The site on this DUF2695 domain-containing protein from Mycobacterium posed a problem of mixed chemistry. Its helices displayed hydrophobic side chains among many glutamates and aspartates, so a binder had to cover greasy surface without leaving the neighbouring carboxylates deprived of both water and polar partners.

Target sequence: MATSSDKERRKQLRDAYKQAEREAGPKLTRIDYEQLEDLLDYLEEQFDEEPCDHSARHAQRWAESRHIAWAGLAPELQEFGGYCDCEIVMNVVPEEVFG

Starting nanobody sequence: AVQLQASGGGFVQPGGSLRLSCAASGFTSGIPAMGWFRQAPGKEREFVSAISGRGGLTYYADSVKGRFTISRDNSKNTVYLQMNSLRAEDTATYYCARGVFSFSGPDYGGYSGDVWGQGTQVTVSS

Predicted structure:
Amino acid sequence: MATSSDKERRKQLRDAYKQAEREAGPKLTRIDYEQLEDLLDYLEEQFDEEPCDHSARHAQRWAESRHIAWAGLAPELQEFGGYCDCEIVMNVVPEEVFG
Amino acid sequence: AVQLQASGGGFVQPGGSLRLSCAASGFTSGIPAMGWFRQAPGKEREFVSAISGRGGLTYYADSVKGRFTISRDNSKNTVYLQMNSLRAEDTATYYCARGVFSFSGPDYGGYSGDVWGQGTQVTVSS
């Protein structure tokens, strides 16, 4: 049942959850509150047409279209548990990120 | 602090329906992703369903697909679980929770979090 890939995924989730609870938790510095809301709106529109393919391809496309460097944004989203498009929508909460 | 209160459980005959509610309080701002879990006596807690903060993305355990529907009303900070075609094996205490969820990769339905409400009992018996 559990593989080494599954163990790593569960560790990532525990780390992201624990980081979100810390006073000095992860930060999102490459975009602001309104840009994050725009990203989330964009991603939800994509899911109306097709399910997540477990990549961050739509988030990357969004960043490129807004001239935001994906290489800098992606690691920050991942610190909040956003490794793919659906996880970004599920786990990266603007009010918790910027609040 | 965030507080979650699950309600709406009860006794129902097989084939019946119930609607559970999870009211959230203590959010100063934010629209969190929420999930439903259940635990039957002598069994481990299991994932039932999850919904994104904005409601555009929903997930279900295979055992409930087609019978249960998760939804939310953000004006009321409330998440719902509409349970139709109930079966005896759906008997459990149902909990709502907030945390970090994963639905990509081999650990579908992965969850980490500590914010739980009191559960609400659902009993399906003929």
């Amino acid at each position: 049942m559990a593989t080494s890939s599954d163990k790593e995924r569960r560790k990532q989730l525990r780390d992201a959850y624990k980081q979100a609870e810390r006073e000095a938790g992860p930060k999102l510095t490459r975009i602001d509150y309104e840009q994050l809301e725009d990203l989330l709106d964009y991603l939800e529109e994509q899911f109306d047409e097709e399910p997540c393919d477990h990549s961050a391809r739509h988030a990357q496309r969004w960043a490129e279209s807004r001239h935001i460097a994906w290489a800098g944004l992606a690691p920050e989203l991942q610190e909040f548990g956003g490794y793919c498009d659906c996880e970004i929508v599920m786990n990266v909460v603007p009010e918790e990120v910027f609040g | 602090a965030v507080q979650l209160q699950a309600s709406g459980g009860g006794f129902v005959q097989p084939g019946g329906s119930l609607r559970l509610s999870c009211a959230a309080s203590g959010f100063t701002s934010g629209i969190p992703a929420m999930g439903w879990f259940r635990q039957a006596p002598g069994k481990e807690r299991e994932f039932v369903s999850a919904i994104s903060g904005r409601g555009g993305l929903t997930y279900y355990a295979d055992s409930v697909k087609g019978r249960f529907t998760i939804s939310r009303d953000n004006s009321k900070n409330t998440v719902y679980l509409q349970m139709n075609s109930l079966r005896a094996e759906d008997t459990a205490t149902y909990y709502c929770a907030r945390g970090v969820f994963s639905f990509s990769g081999p650990d579908y339905g992965g969850y980490s979090g500590d914010v739980w409400g009191q559960g609400t009992q659902v009993t399906v018996s003929s």

Every structure and outcome described here was a computational prediction, and none was measured in a laboratory. Residues are numbered sequentially along each chain, not by an antibody convention.

At the start, the binder's CDR2 loop lay against target L40, D41, F47, C86, V89 and M90. CDR1 touched M90 and E95, while CDR3 reached Y17, H54, E87, M90, N91 and E96. Each variant was built on the running best, initially this design.

## Variant 1

I51W and L57F in CDR2 came with G110F and G113M in CDR3. Binder L57 had rested against target F47, C86, V89 and M90, I51 had grazed M90, and neither glycine had made a lasting contact. The sequence containing these mutations was predicted to bind more loosely and was set aside. No reliable pose emerged, so crowding by the larger side chains was only a possible explanation.

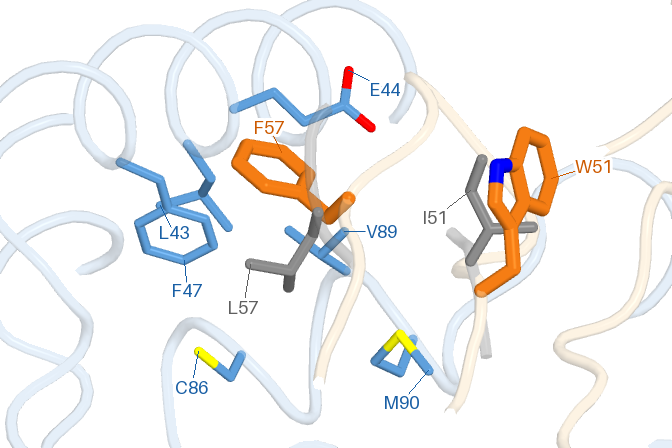
L57F and I51W near target F47, C86, V89 and M90, with old side chains in gray, new ones in orange and target residues in blue. Here and below, any dashes link polar atoms that lie close in one sampled model; only those that persist from model to model count as bonds in the text.

## Variant 2

S102A and D114W altered CDR3, where S102 had hydrogen-bonded to target E87 and D114 had lacked a steady partner. The binder bearing both was expected to engage the target about as tightly as the running best, which stayed in place. A102 only brushed target L13 and E87, W114 found no partner, and binder F103 gained contact with C86. The serine's hydrogen bond appeared dispensable.

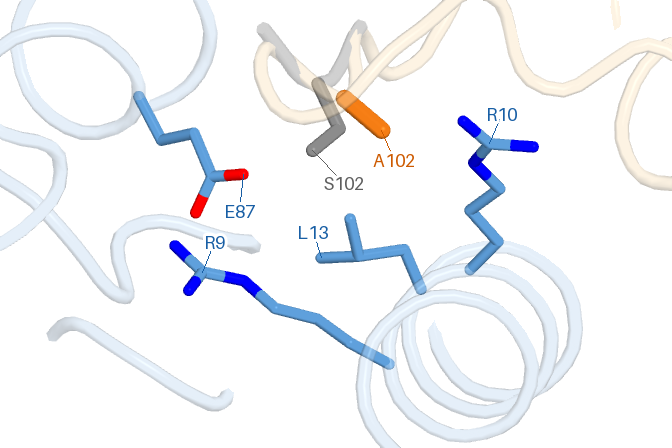
S102A beside target R9, R10, L13 and E87.

## Variant 3

S52I, R54H, V100W and S102K were combined. Binder R54 had touched target L40 and formed a salt bridge with D41, S102 had bonded to E87, and S52 and V100 had made only glancing contacts. Modelling suggested far poorer binding, and the set was dropped. The complex could not be placed with confidence. Losing an ion pair while adding bulk may have hurt, but no single cause could be isolated.

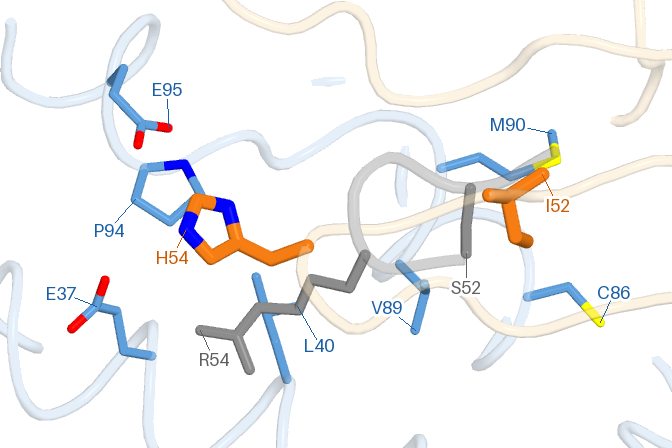
R54H and S52I with target E37, L40, V89 and M90.

## Variant 4

S52N and G56T changed two CDR2 residues. S52 had skimmed target E44, V89 and M90, and G56 had scarcely reached E44. For this variant the predicted strength of binding grew, and it became the running best. N52 packed against target V89 and M90 and hydrogen-bonded to the V89 backbone, while T56 lay against E44 and bonded to it. Both slightly larger polar residues seemed to turn near misses into defined contacts, although their contributions could not be separated.

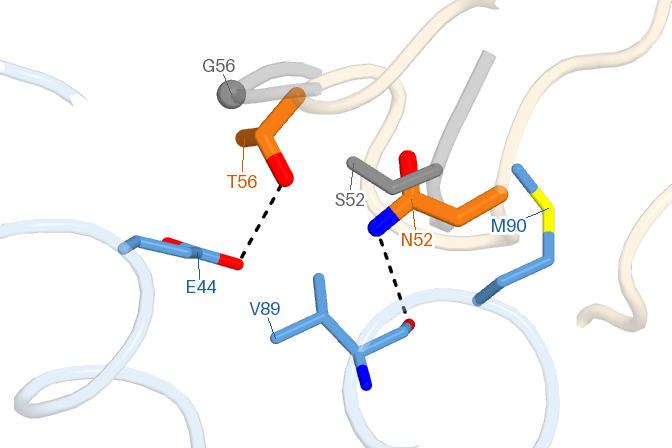
S52N and G56T with target E44, V89 and M90.

## Variant 5

P32L in CDR1 accompanied I51V and R54L. Binder R54 had by now paired with target D41 and E44 while touching L40. P32 had grazed V93 and E96, and I51 had grazed M90. The sequence containing the three mutations bound far more loosely in the prediction and was discarded. It gave no dependable pose. Leucine can form neither salt bridges nor side-chain hydrogen bonds, a plausible handicap beside these acids.

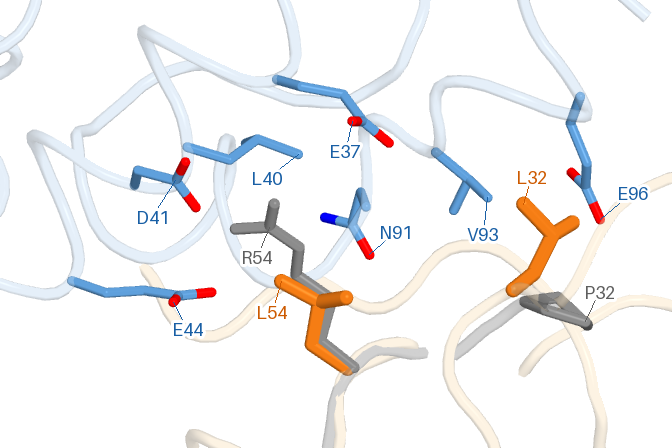
R54L and P32L, laid onto the earlier design's pose, near target L40, D41, E44, V93 and E96.

## Variant 6

R54Y replaced the same salt-bridging arginine, and V100T replaced a CDR3 valine that had rested on target N91. The binder bearing the pair was modelled as engaging the target about as tightly as the running best, and was not adopted. Y54 lay against target V93, P94 and E95, hydrogen-bonding to E95, and T100 stayed on N91. Binder I31 gained contacts with V93, E95 and E96, whereas N52 lost its packing on V89 and R98 its salt bridge to E96. The new contacts apparently offset the lost ones.

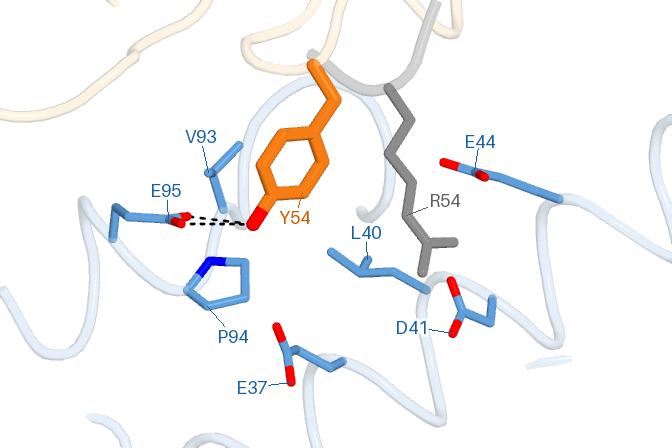
R54Y with target D41, E44, V93, P94 and E95.

## Variant 7

I51V, R54E, V100G and F101N came together. Binder I51 had lightly touched target M90, R54 had paired with D41 and E44, V100 had packed against N91, and the F101 backbone had bonded to N91. The calculation suggested far poorer binding, and none was kept. No trustworthy pose was obtained, but repulsion between the new glutamate and the target's acids was a likely contributor.

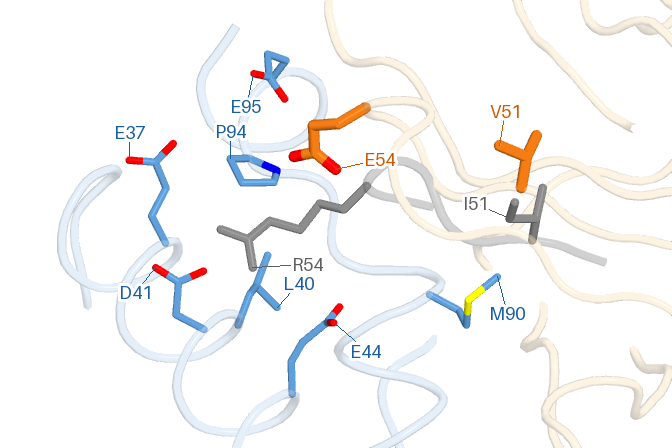
R54E and I51V with target E37, D41, E44 and M90.

## Variant 8

G30M and A50D were joined by N52M and T56K. Binder G30 had brushed target E95 and E96, A50 had brushed M90, and N52 and T56 had hydrogen-bonded to V89 and E44, respectively. For this variant the computed strength of binding shrank sharply, and the running best stood. The pose was uncertain. Removing the asparagine amide and threonine hydroxyl, or putting a charge beside target M90, could each have been costly.

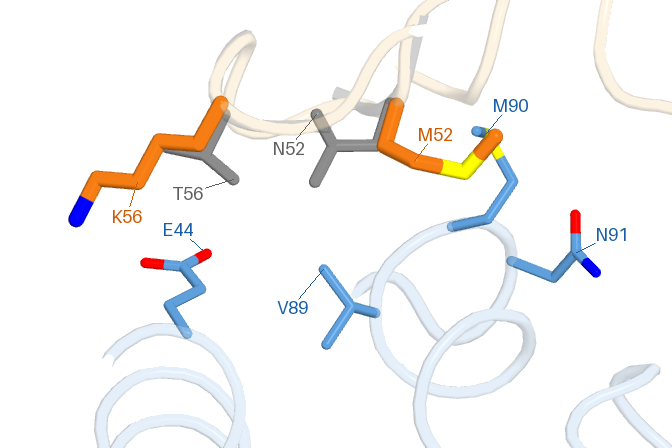
N52M and T56K, laid onto the earlier design's pose, near target E44, V89, M90 and N91.

## Variant 9

A33P in CDR1 was combined with V100T and D107N. Binder A33 had sat against target M90 and V100 against N91, while D107 had made no steady contact. The sequence containing these mutations was predicted to bind more tightly, and all three were carried forward. P33 and T100 kept the same partners, and the salt bridge from binder R98 to target E96 disappeared. The contacts did not explain the gain.

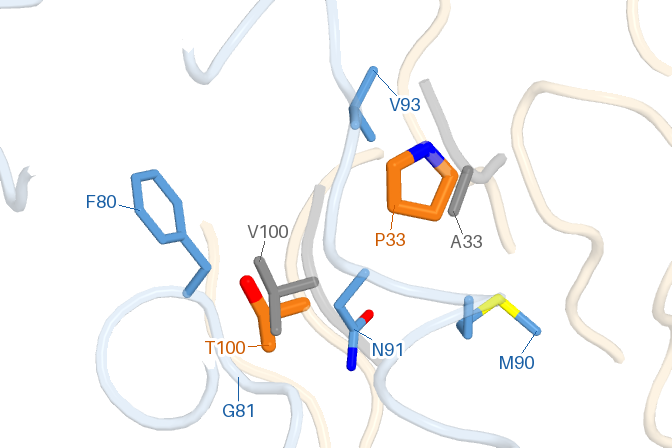
V100T and A33P with target G81, M90, N91 and V93.

## Variant 10

P32G and F103I each removed a ring. Binder P32 had just reached target E96, while F103 had packed against M90 and bonded through its backbone to target H54 and E87. The binder bearing both was expected to engage the target more tightly than the running best, and replaced it. I103 contacted C86, E87 and M90, retaining the backbone bond to E87, and G32 grazed V93 and E96. Binder R98 regained its salt bridge as S102 lost its bond to E87. A better-fitting branched side chain, a more flexible CDR1, or both may have helped.

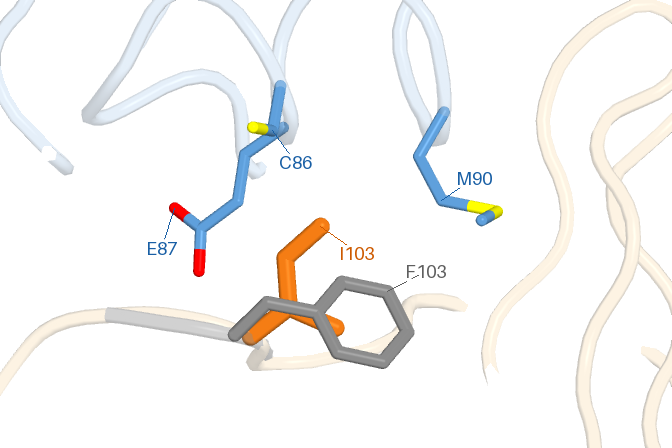
F103I with target C86, E87 and M90.

## Variant 11

G53N in CDR2 came with N107T, Y111L and D114G in CDR3. None of the old residues had consistently touched the target. Modelling suggested better binding, and all four were retained. N53 settled against target V93, while the other three remained without partners. Binder F101 gained contact with M90, and N52 lost its packing against V89. Added cover for hydrophobic surface was a plausible reason, though N53 was not tested alone.

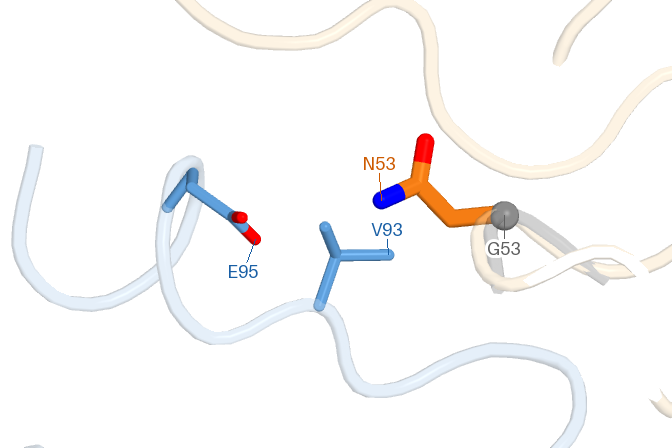
G53N beside target V93 and E95.

## Variant 12

S104D, P106D, G109S and G110L all fell in CDR3. Only S104 had held steady contacts, touching target H54 and hydrogen-bonding to E87. For this variant the predicted strength of binding persisted at about the same level, and the running best was unchanged. None of the new residues engaged the target consistently, which implied that the serine's contacts had contributed little.

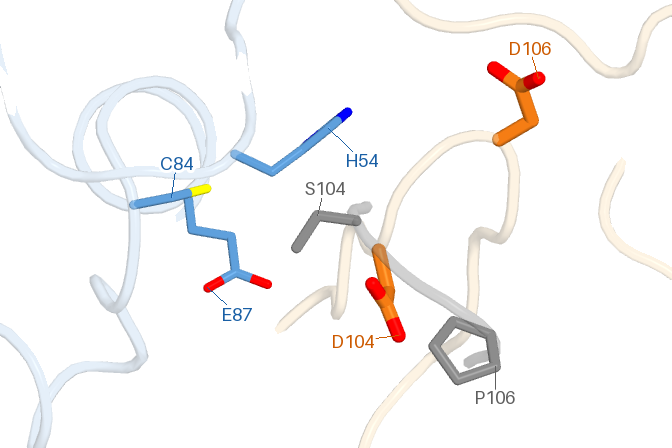
S104D and P106D with target H54, C84 and E87.

## Variant 13

I31V in CDR1 accompanied P106D, Y108V and G109T in CDR3, all at positions without a stable target contact. The sequence containing them was computed to bind more tightly and became the running best. V31 brushed target E96, and the backbone of binder G105 gained a hydrogen bond to target H54 as S104 lost its packing there. The mutated CDR3 residues still had no steady partners, so any benefit from them was probably indirect, perhaps through loop shape.

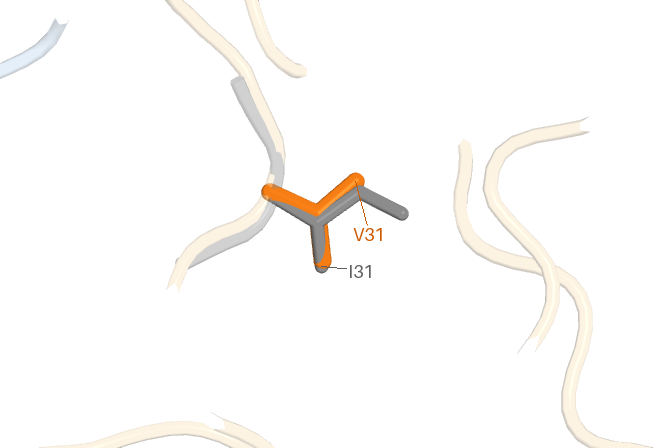
I31V, with no target residue near enough to be drawn.

## Variant 14

S29R and A50Y enlarged two small residues. Binder S29 had rested on target E95, and A50 had only skimmed M90. The binder bearing them was predicted to engage the target far less tightly than the running best, and was rejected. R29 lay against E96, and Y50 packed against M90 and bonded to its backbone. However, binder P33, N52 and L57 all lost their packing on M90, suggesting that the tyrosine had displaced several contacts to make its own.

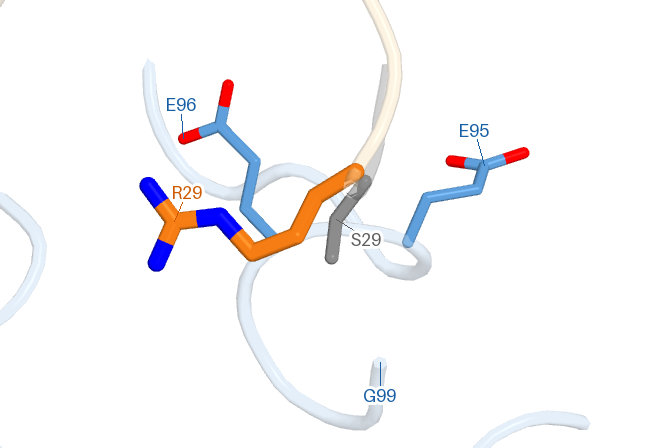
S29R with target E95, E96 and G99.

## Variant 15

G32N, R54K and L57D were introduced together. Binder G32 had grazed target V93 and E96, R54 had touched L40 and paired with E37, D41 and E44, and L57 had covered V89 and M90. The calculation suggested poorer binding, so the set was dropped. N32 bonded to E96, but K54 bridged only to E37 and D41, and D57 sat near the like charge of E44. Binder N52 lost its bond to V89, T56 its packing on E44, and Y59 its contact with M90. Repulsion and lost packing probably outweighed the new bond.

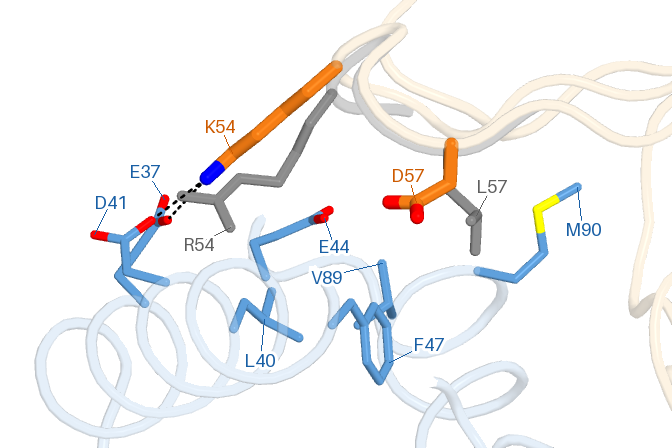
R54K and L57D with target E37, D41, E44, V89 and M90.

## Variant 16

G32Y and R54H came with G99S and G105N. Binder G32 had lightly touched target V93 and E96, R54 had bridged three acids, G99 had grazed N91, and G105 had bonded to target H54. For this variant the expected strength of binding shrank greatly, and it was not kept. Y32 gained packing on V93, E95 and E96 and a bond to E96, while S99 and N105 preserved the old contacts. The binder's new histidine touched and hydrogen-bonded to E44 alone. Binder L57 reached target F47, but N52, N53 and T56 each lost an interaction. A shorter, mostly neutral residue at position 54 may have loosened CDR2.

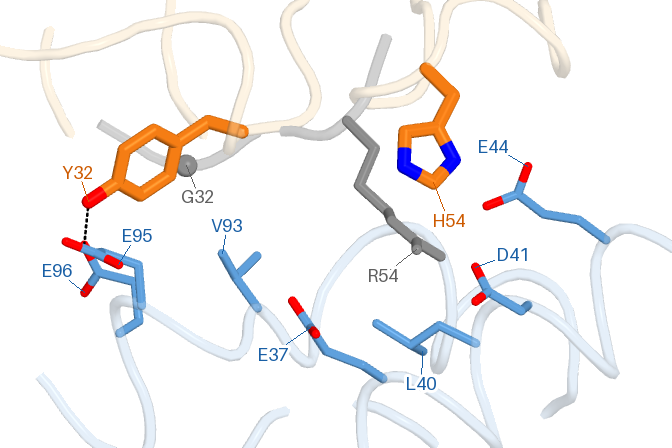
R54H and G32Y with target E37, D41, E44, V93, E95 and E96.

## Variant 17

L57Q, Y59F, G99S and T100I were combined. Binder L57 had lain against target V89 and M90, Y59 against M90, and T100 against N91, which G99 had grazed. The sequence containing these mutations was predicted to bind more loosely and was set aside. All four positions kept their partners, and Q57 added hydrogen bonds to the backbone of C86 and M90. The contacts did not account for the loss, although stripping water from a polar amide could have cost more than those bonds returned.

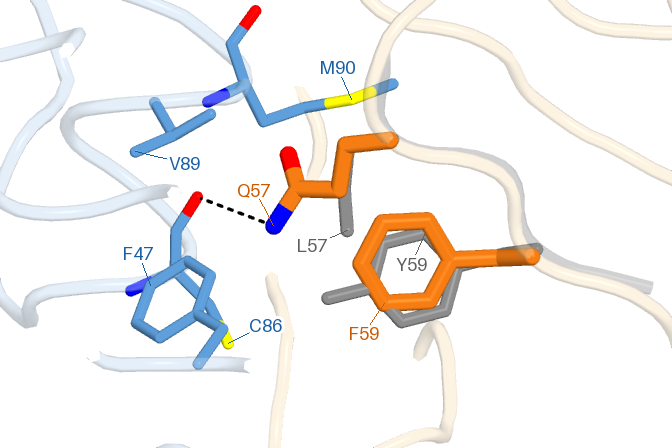
L57Q and Y59F with target F47, C86, V89 and M90.

## The resulting design

Variant 13 was the best overall, with a confidently modelled interface and far better predicted binding than the start. It carried I31V, P32G, A33P, S52N, G53N, G56T, V100T, F103I, P106D, D107T, Y108V, G109T, Y111L and D114G.

Final sequence: AVQLQASGGGFVQPGGSLRLSCAASGFTSGVGPMGWFRQAPGKEREFVSAINNRGTLTYYADSVKGRFTISRDNSKNTVYLQMNSLRAEDTATYYCARGTFSISGDTVTGLSGGVWGQGTQVTVSS

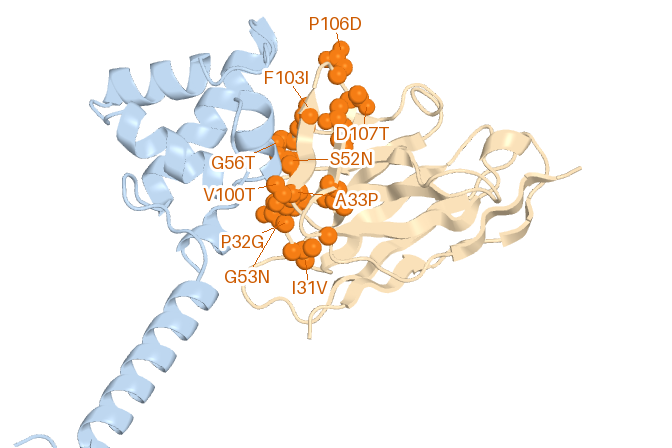
The whole final complex, with the target in pale blue, the binder in pale orange and side chains that differ from the start as orange spheres.

The predictions favored a binder that surrounded target M90 with P33, N52, L57, Y59, F101 and I103, and supplied polar partners around that largely hydrophobic centre. These were asparagine at 52 for the V89 backbone, threonine at 56 for E44, and arginine at 54 for E37, D41 and E44. Tyrosine at 54 appeared to be a workable alternative that used different partners. Modest side chains at 53 and 100 covered target V93 and N91, and the CDR3 backbone bonded to target H54, E87 and N91, whereas the hydroxyls of binder S102 and S104 seemed expendable.

The predictions also favored keeping binder positions 32 and 50 small and retaining leucine at 57. They disfavored variants with bulk or charge at 50, a polar or aromatic replacement at 57, or histidine, leucine, glutamate or even lysine at 54. Because the mutations always came in groups, each of these preferences remained an inference. Above all, the modelled interface did not reward new hydrogen bonds gained at the expense of packing around target M90.